The target is a bacterial acyl carrier protein, with the sequence: MATREEIFEKVQAALVDALAVDDDEVTPEATLVGDLGAESIDFLDIVFRLEKGFDISIPRGELFPEDILTSADYVVDGKINEAGLALLKERMPFADLSTFEKNPEVQEFATQLTVQDMCNFVESKLSDAA

The starting design is an 81-residue minibinder: PLPPGERERREREARRRRGFARLVREQLPQVKAEIRRDGARVGLAEGEAMLARILREVAASDDPEDALTVLKRLHRAWRKR

Structure prediction before any mutation:
């Protein structure tokens, strides 16, 4: 059973390699986009490295819900509607979306995700696999 | 014959290798275009040197995951200039 410290170390290593950042930049509070410079093209890279590091499968949309964020059913004028917000909360119990809900711009979504959110996601996946 | 579970592990690894290779193919042209645009601003010789280094180091990587890692590191180093 992986400890939280072991999870953090592997998540940190994946982000260092995927984003070309220094390991001391990767703190639990660091945001992927704002602090670490992640772009949309980096998210599959991150997913692949997490899958390798933890020997797990991360189906598309589970960590980064791009299907919701690009859907005309859920995004109107660059903002996610109430149906989309409800679906995001259902899909992402590991993330704190409270700030995002107040101004749900799609462009601001990635600024909410932190390293801690990544660790929470991995922990939940490992618990489900147990 | 392979040990139990080894085929599934090899299939996951193969899928990830193809995924990384695809990411390199998609990102390399974008990085090159960015460096060419920036080279006109920060120095054509510096831009051409970085492009040559990226192509050389990506080509030297046998593992597409390593190729993507080196591409990301050189791209980030360029942006920090």
């Amino acid at each position: 059973m992986a400890t939280r410290e072991e999870i953090f170390e592997k998540v940190q290593a994946a982000l260092v390699d995927a984003l070309a950042v220094d390991d001391d930049e990767v703190t639990p509070e660091a945001t992927l986009v704002g602090d670490l410079g992640a772009e949309s093209i980096d998210f599959l890279d991150i997913v692949f490295r997490l899958e390798k590091g933890f020997d797990i499968s991360i189906p598309r949309g589970e960590l980064f819900p791009e299907d919701i964020l690009t859907s005309a059913d859920y995004v109107v004028d660059g903002k996610i509607n109430e149906a989309g917000l409800a679906l995001l909360k259902e899909r992402m119990p590991f993330a704190d979306l409270s700030t995002f809900e107040k101004n749900p711009e799609v462009q601001e979504f990635a600024t909410q995700l932190t390293v801690q959110d990544m660790c929470n996601f991995v922990e939940s996946k490992l618990s489900d696999a147990a | 014959p392979l040990p139990p579970g080894e085929r599934e592990r090899r299939e996951r690894e193969a899928r990830r290798r193809r995924g990384f290779a695809r990411l390199v193919r998609e990102q390399l042209p974008q990085v090159k275009a960015e460096i060419r645009r920036d080279g006109a601003r920060v120095g054509l010789a510096e831009g051409e040197a970085m492009l040559a280094r990226i192509l050389r180091e990506v080509a030297a990587s046998d593992d597409p995951e390593d190729a993507l890692t080196v591409l990301k590191r050189l791209h980030r180093a360029w942006r920090k200039r």

The site is mostly helical and rich in acidic residues, including target D17, E39, D42, D45, E51 and D55. Among them lie the hydrophobic I41, L44 and F48 and the basic R49 and K52. The binder faces this surface with helices 1 and 3.

All structures and binding effects here come from computation and would need testing at the bench. Each variant is made from, and compared with, the best design so far, called the template.

## Variant 1: position 51

L51→I is predicted to boost binding. This binder residue sits in helix 2 and makes no lasting contact with the target as either leucine or isoleucine, so the contacts do not explain the gain. I51 joins the template.

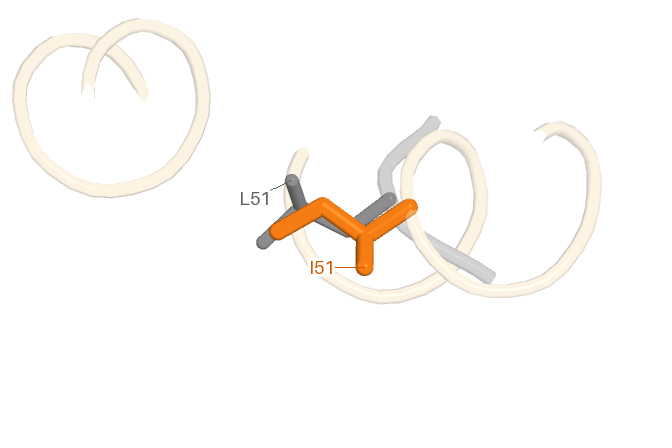
Binder L51→I, with the old side chain gray and the new one orange; target residues, blue in close-ups, are too distant to appear. In every panel, a dashed line is a polar contact in that particular model; some don't hold up in repeat predictions, and the text doesn't count them.

## Variant 2: positions 27 and 75

Q27→D/H75→R is expected to be a much weaker binder. In the template, Q27 in helix 1 hydrogen-bonds to the backbone of target I41, while H75 in helix 3 has no regular partner. The variant cannot be placed reliably on the target, and this pair alone does not show which mutation is responsible.

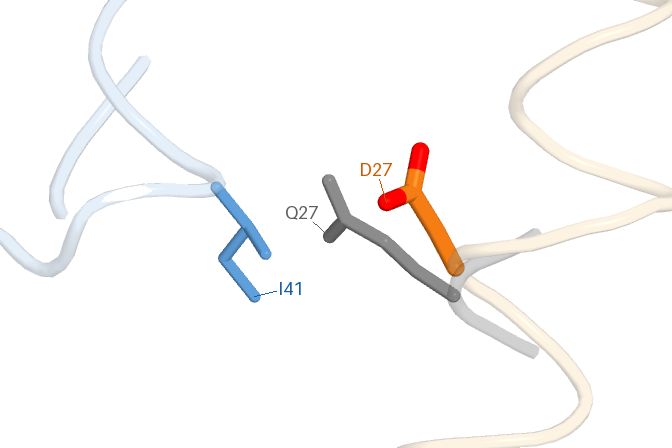
Binder Q27→D beside target I41, overlaid on the template's pose.

## Variant 3: position 27

On its own, Q27→D sharply diminishes predicted binding, again leaving no dependable bound arrangement. Aspartate is shorter than glutamine, lacks its amide hydrogen-bond donor and brings negative charge toward an acidic surface. Any of these could disrupt the contact with target I41.

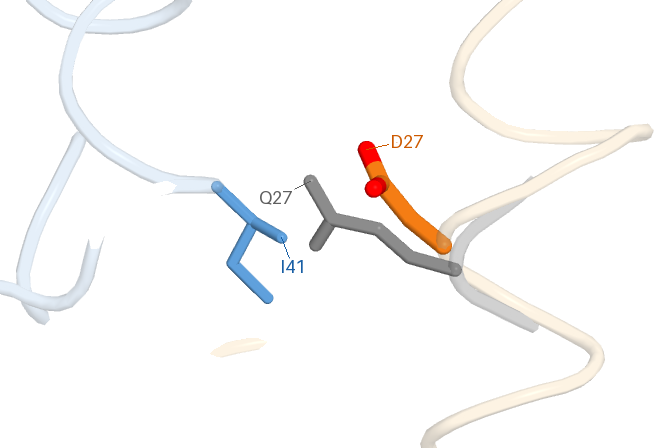
Binder Q27→D superimposed on the template's pose, with target I41.

## Variant 4: position 69

T69→I is predicted to diminish binding greatly. Binder T69 in helix 3 rests against target D17 and hydrogen-bonds to target R49; with isoleucine, the binder's placement becomes uncertain. Both side chains are beta-branched, so the likely trouble is the exchange of a hydroxyl for hydrophobic bulk between charged neighbours.

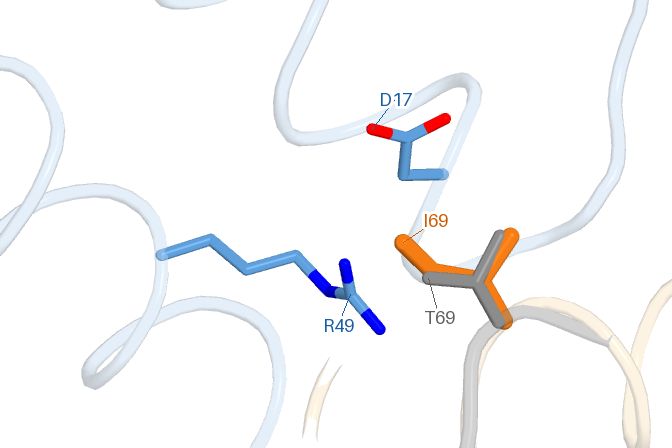
Binder T69→I laid over the template's pose, with target D17 and R49.

## Variant 5: position 25

With R25→E, predicted binding stays about the same. Neither side chain at this helix 1 position engages the target, which probably explains why the charge reversal is tolerated. Binder R16 loses its contact with target F48 at no evident cost. The template keeps R25.

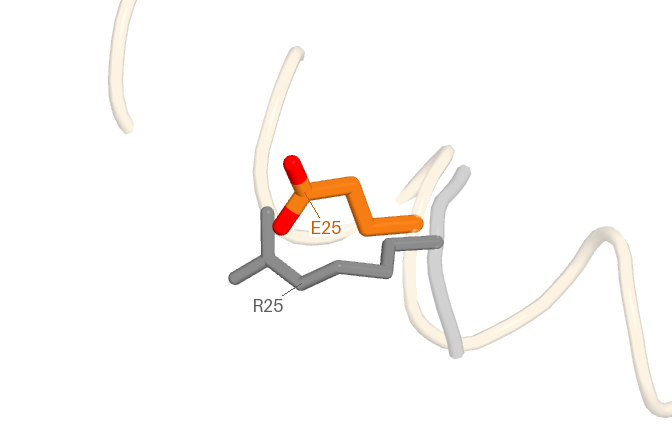
Binder R25→E, with no target residue near enough to draw.

## Variant 6: position 30

Q30→L is expected to bind about as well as the template and is not kept. Neither glutamine nor leucine holds a contact with the target from this spot in helix 1, so the added hydrophobic surface seems to go unused.

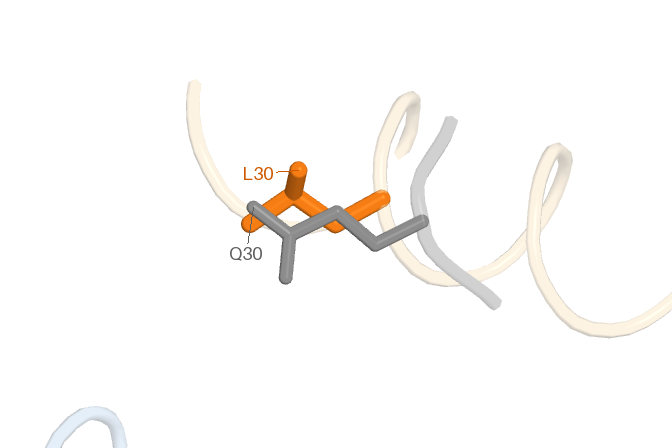
Binder Q30→L, with no target residue in drawing range.

## Variant 7: position 79

R79→H is expected to give a weaker binder. R79, in the binder's helix 3, forms a salt bridge with E39 in a target loop, whereas histidine finds no stable partner. Shorter and mostly uncharged, it probably cannot replace arginine's reach and charge.

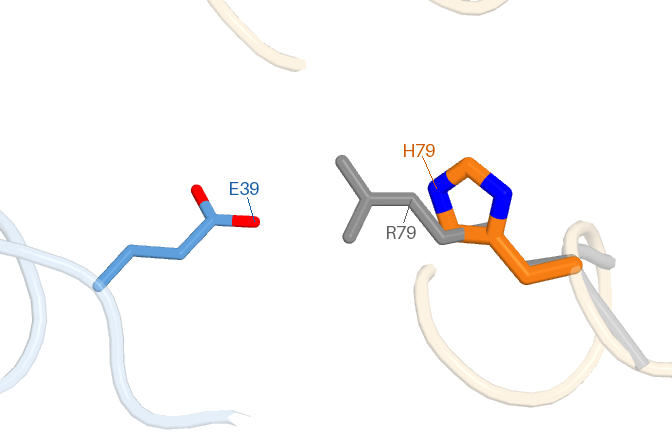
Binder R79→H and target E39.

## Variant 8: positions 30 and 75

Q30→L/H75→R leaves predicted binding essentially unchanged. Neither binder position had a steady partner, but now L30 grazes target I41 and R75 forms a salt bridge with target D42.

Elsewhere, binder R76 moves its hydrogen bond from the backbone of target L19 to that of A20 and leans on target V21. Binder R16 trades contact with target F48 for a salt bridge to target D55. Gains and losses may cancel, and neither mutation is carried forward.

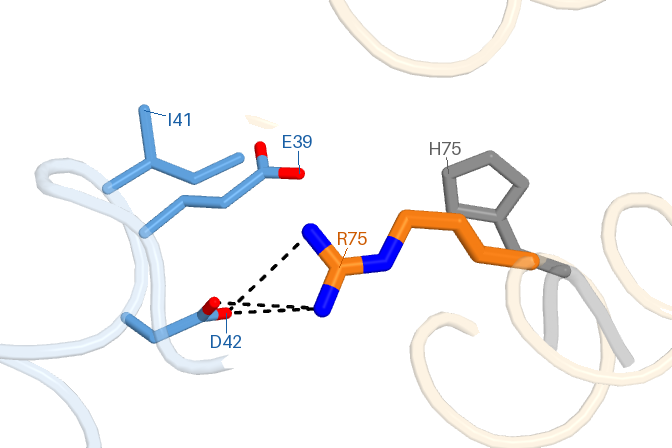
Binder H75→R with target E39, I41 and D42.

## Variant 9: position 79

R79→N is predicted to diminish binding severely. Asparagine loses the salt bridge to target E39 and gains nothing in its place, and binder R16 also slips off target F48. Together with the histidine result, this suggests that binder position 79 needs a long, positive side chain.

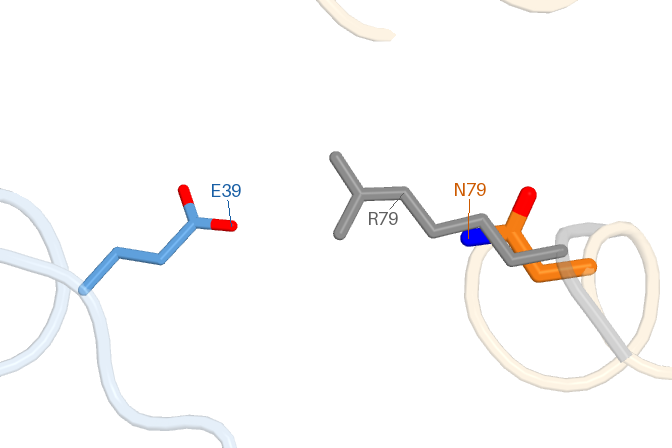
Binder R79→N and target E39.

## Variant 10: positions 27 and 39

A far weaker binder is expected from Q27→D/G39→A. In the template's helix 1, Q27 bonds to the backbone of target I41 and G39 has no persistent target contact. The variant yields no trustworthy complex. Q27→D alone suffices for such a loss, and alanine does not rescue it.

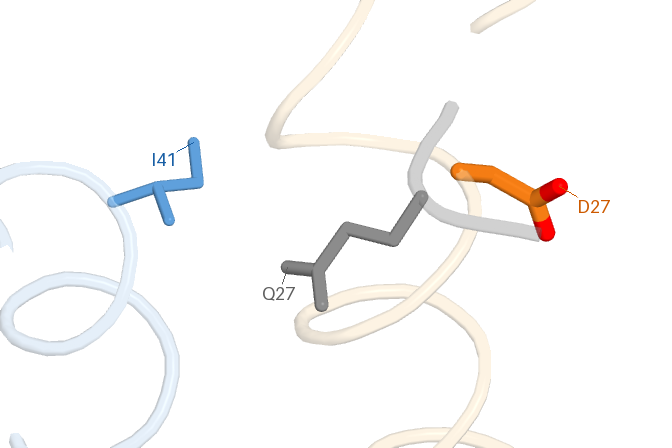
Binder Q27→D near target I41.

## Variant 11: position 15

R15→A makes little difference to predicted binding. Alanine gives up the salt bridge from helix 1 to target E51. Binder R16 also parts from target F48, and binder R73 from target D17. These interactions appear dispensable here, perhaps because water competes well for the charged groups. The template retains R15.

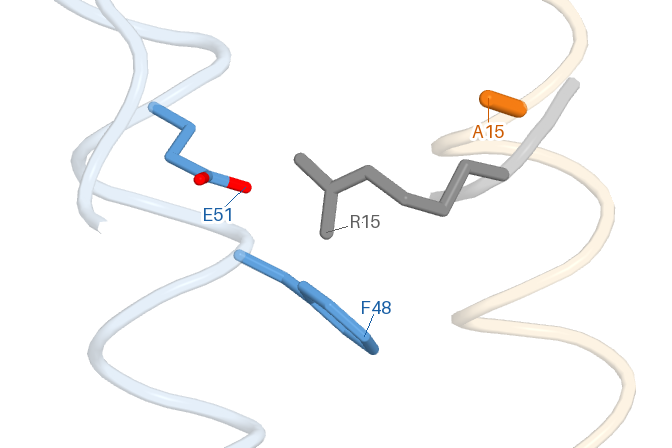
Binder R15→A with target F48 and E51.

## Variant 12: positions 27 and 30

Q27→D/Q30→L is expected to be a much weaker binder. The template's Q27 bonds to the backbone of target I41 while its Q30 is unengaged; the variant has no well-defined position on the target. Q30→L was neutral alone, which points to the aspartate as the cause.

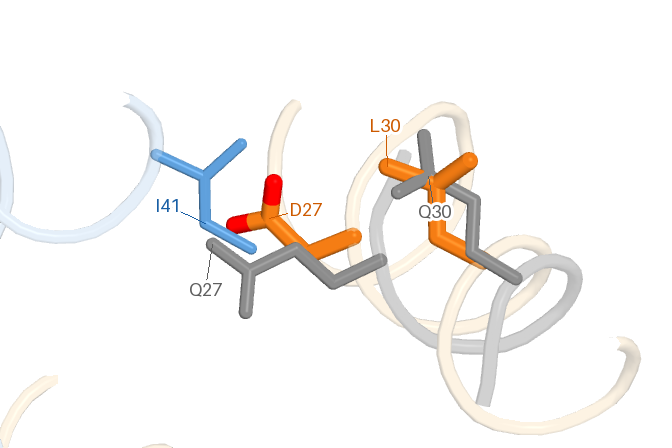
Binder Q27→D/Q30→L overlaid on the template's pose, with target I41.

## Variant 13: positions 16 and 72

R16→L/K72→R is predicted to boost binding, and it becomes the template. In helix 1, L16 lies against target F48, E51 and K52, as arginine did. Nearby, binder R12 gains packing against target D55 and hydrogen bonds to target S57 and the I56 backbone.

In helix 3, R72 keeps lysine's salt bridge to target D42 but loses the one to D45 and the hydrogen bond to the A18 backbone. Binder R73 also loses target D17. The contacts suggest that the gain comes from helix 1, but this variant cannot separate the mutations.

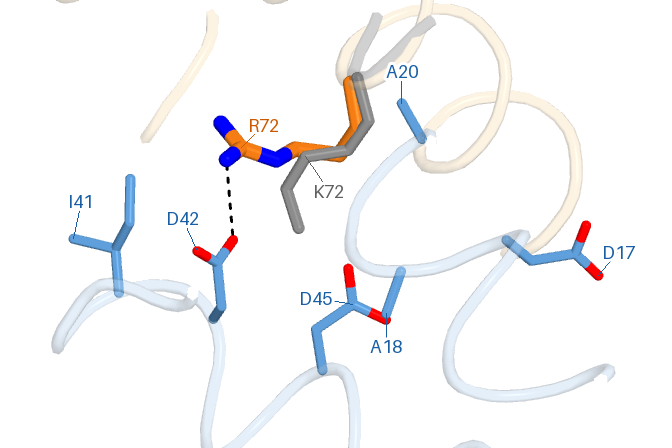
Binder K72→R with target D17, A18, A20, I41, D42 and D45.

## Variant 14: positions 16 and 27

Predicted binding falls steeply with L16→M/Q27→M. The template's L16 sits against target F48, E51 and K52, and its Q27 now only brushes target I41. With the methionines, no reliable binding mode emerges. Greater flexibility at 16 or the missing amide at 27 could be responsible, but neither is tested alone.

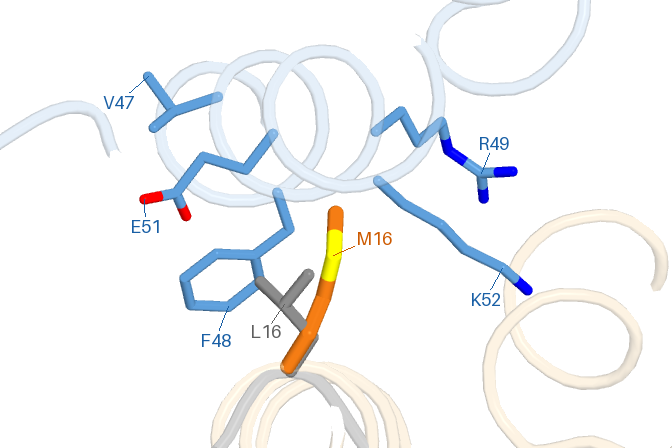
Binder L16→M laid over the template's pose, with target V47, F48, R49, E51 and K52.

## Variant 15: position 72

The reversion R72→K is expected to give a stronger binder and is kept. Arginine paired only with target D42, whereas lysine also bridges to D45 and hydrogen-bonds to the A18 backbone. Binder R73 recovers its salt bridge with target D17. Lysine's compact charged tip probably fits here better than arginine's broad, flat one.

This design differs from variant 1 only by R16→L, so leucine can now be credited with a predicted gain. Its hydrophobic side chain plausibly suits target F48 and avoids placing positive charge beside target K52.

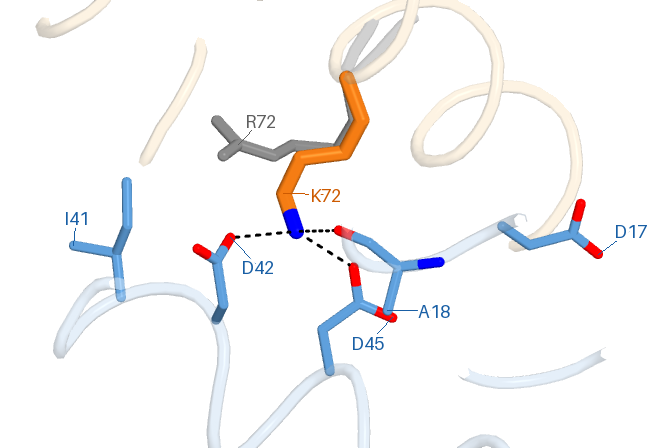
Binder R72→K with target D17, A18, I41, D42 and D45.

## Variant 16: position 68

L68→F is predicted to diminish binding greatly. Leucine in helix 3 touches target D45, and phenylalanine reaches target I41 as well. However, binder R12, F20 and L23 lose their contacts with target S57, R49 and D45, respectively. The larger ring may act as a wedge that unseats helix 1, and the template keeps L68.

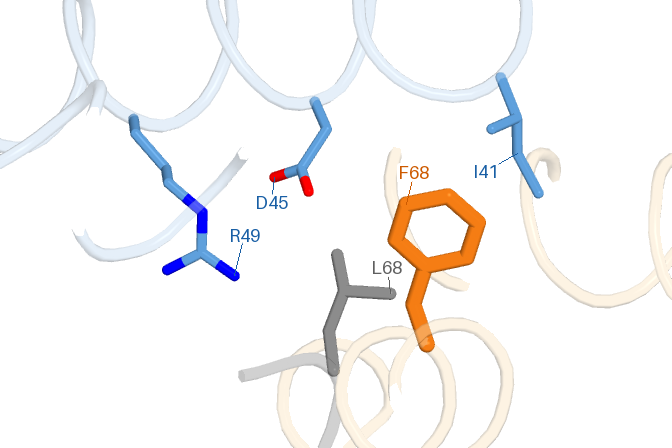
Binder L68→F with target I41, D45 and R49.

## The resulting design

The best design is variant 15, which carries R16→L/L51→I and is expected to be a much stronger binder than the starting design. Its interface is modelled with confidence.

Its sequence is: PLPPGERERREREARLRRGFARLVREQLPQVKAEIRRDGARVGLAEGEAMIARILREVAASDDPEDALTVLKRLHRAWRKR

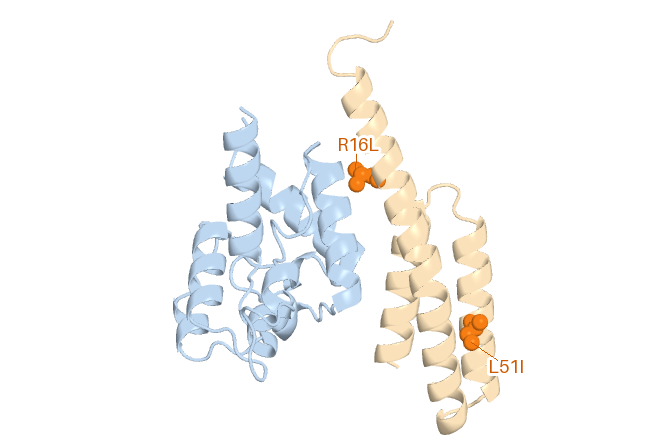
The final complex, with the target pale blue, the binder pale orange and the side chains changed by R16→L/L51→I as orange spheres.

## What this target wants

The predictions favor hydrophobic packing around target F48, flanked by positive charges that meet the acidic residues. On binder helix 1, leucine is preferred to arginine at 16, alongside F20 and L23, which were never varied. Glutamine is favored at 27, by the backbone of target I41.

On binder helix 3, the predictions favor leucine at 68, threonine at 69 for target R49, lysine at 72 for target D42 and D45, and arginine at 79 for target E39. Binder R12, E65, R73 and R76 add salt bridges whose value was not directly tested. Away from the interface, isoleucine is favored at binder position 51, for unclear reasons.

Binder positions 15, 25 and 30 tolerate the mutations tried, and a new salt bridge from 75 brings no net gain alongside L30. The changes to avoid in the binder, according to the predictions, are aspartate at 27, paired methionines at 16 and 27, phenylalanine at 68, isoleucine at 69, arginine at 72, and shorter, uncharged residues at 79.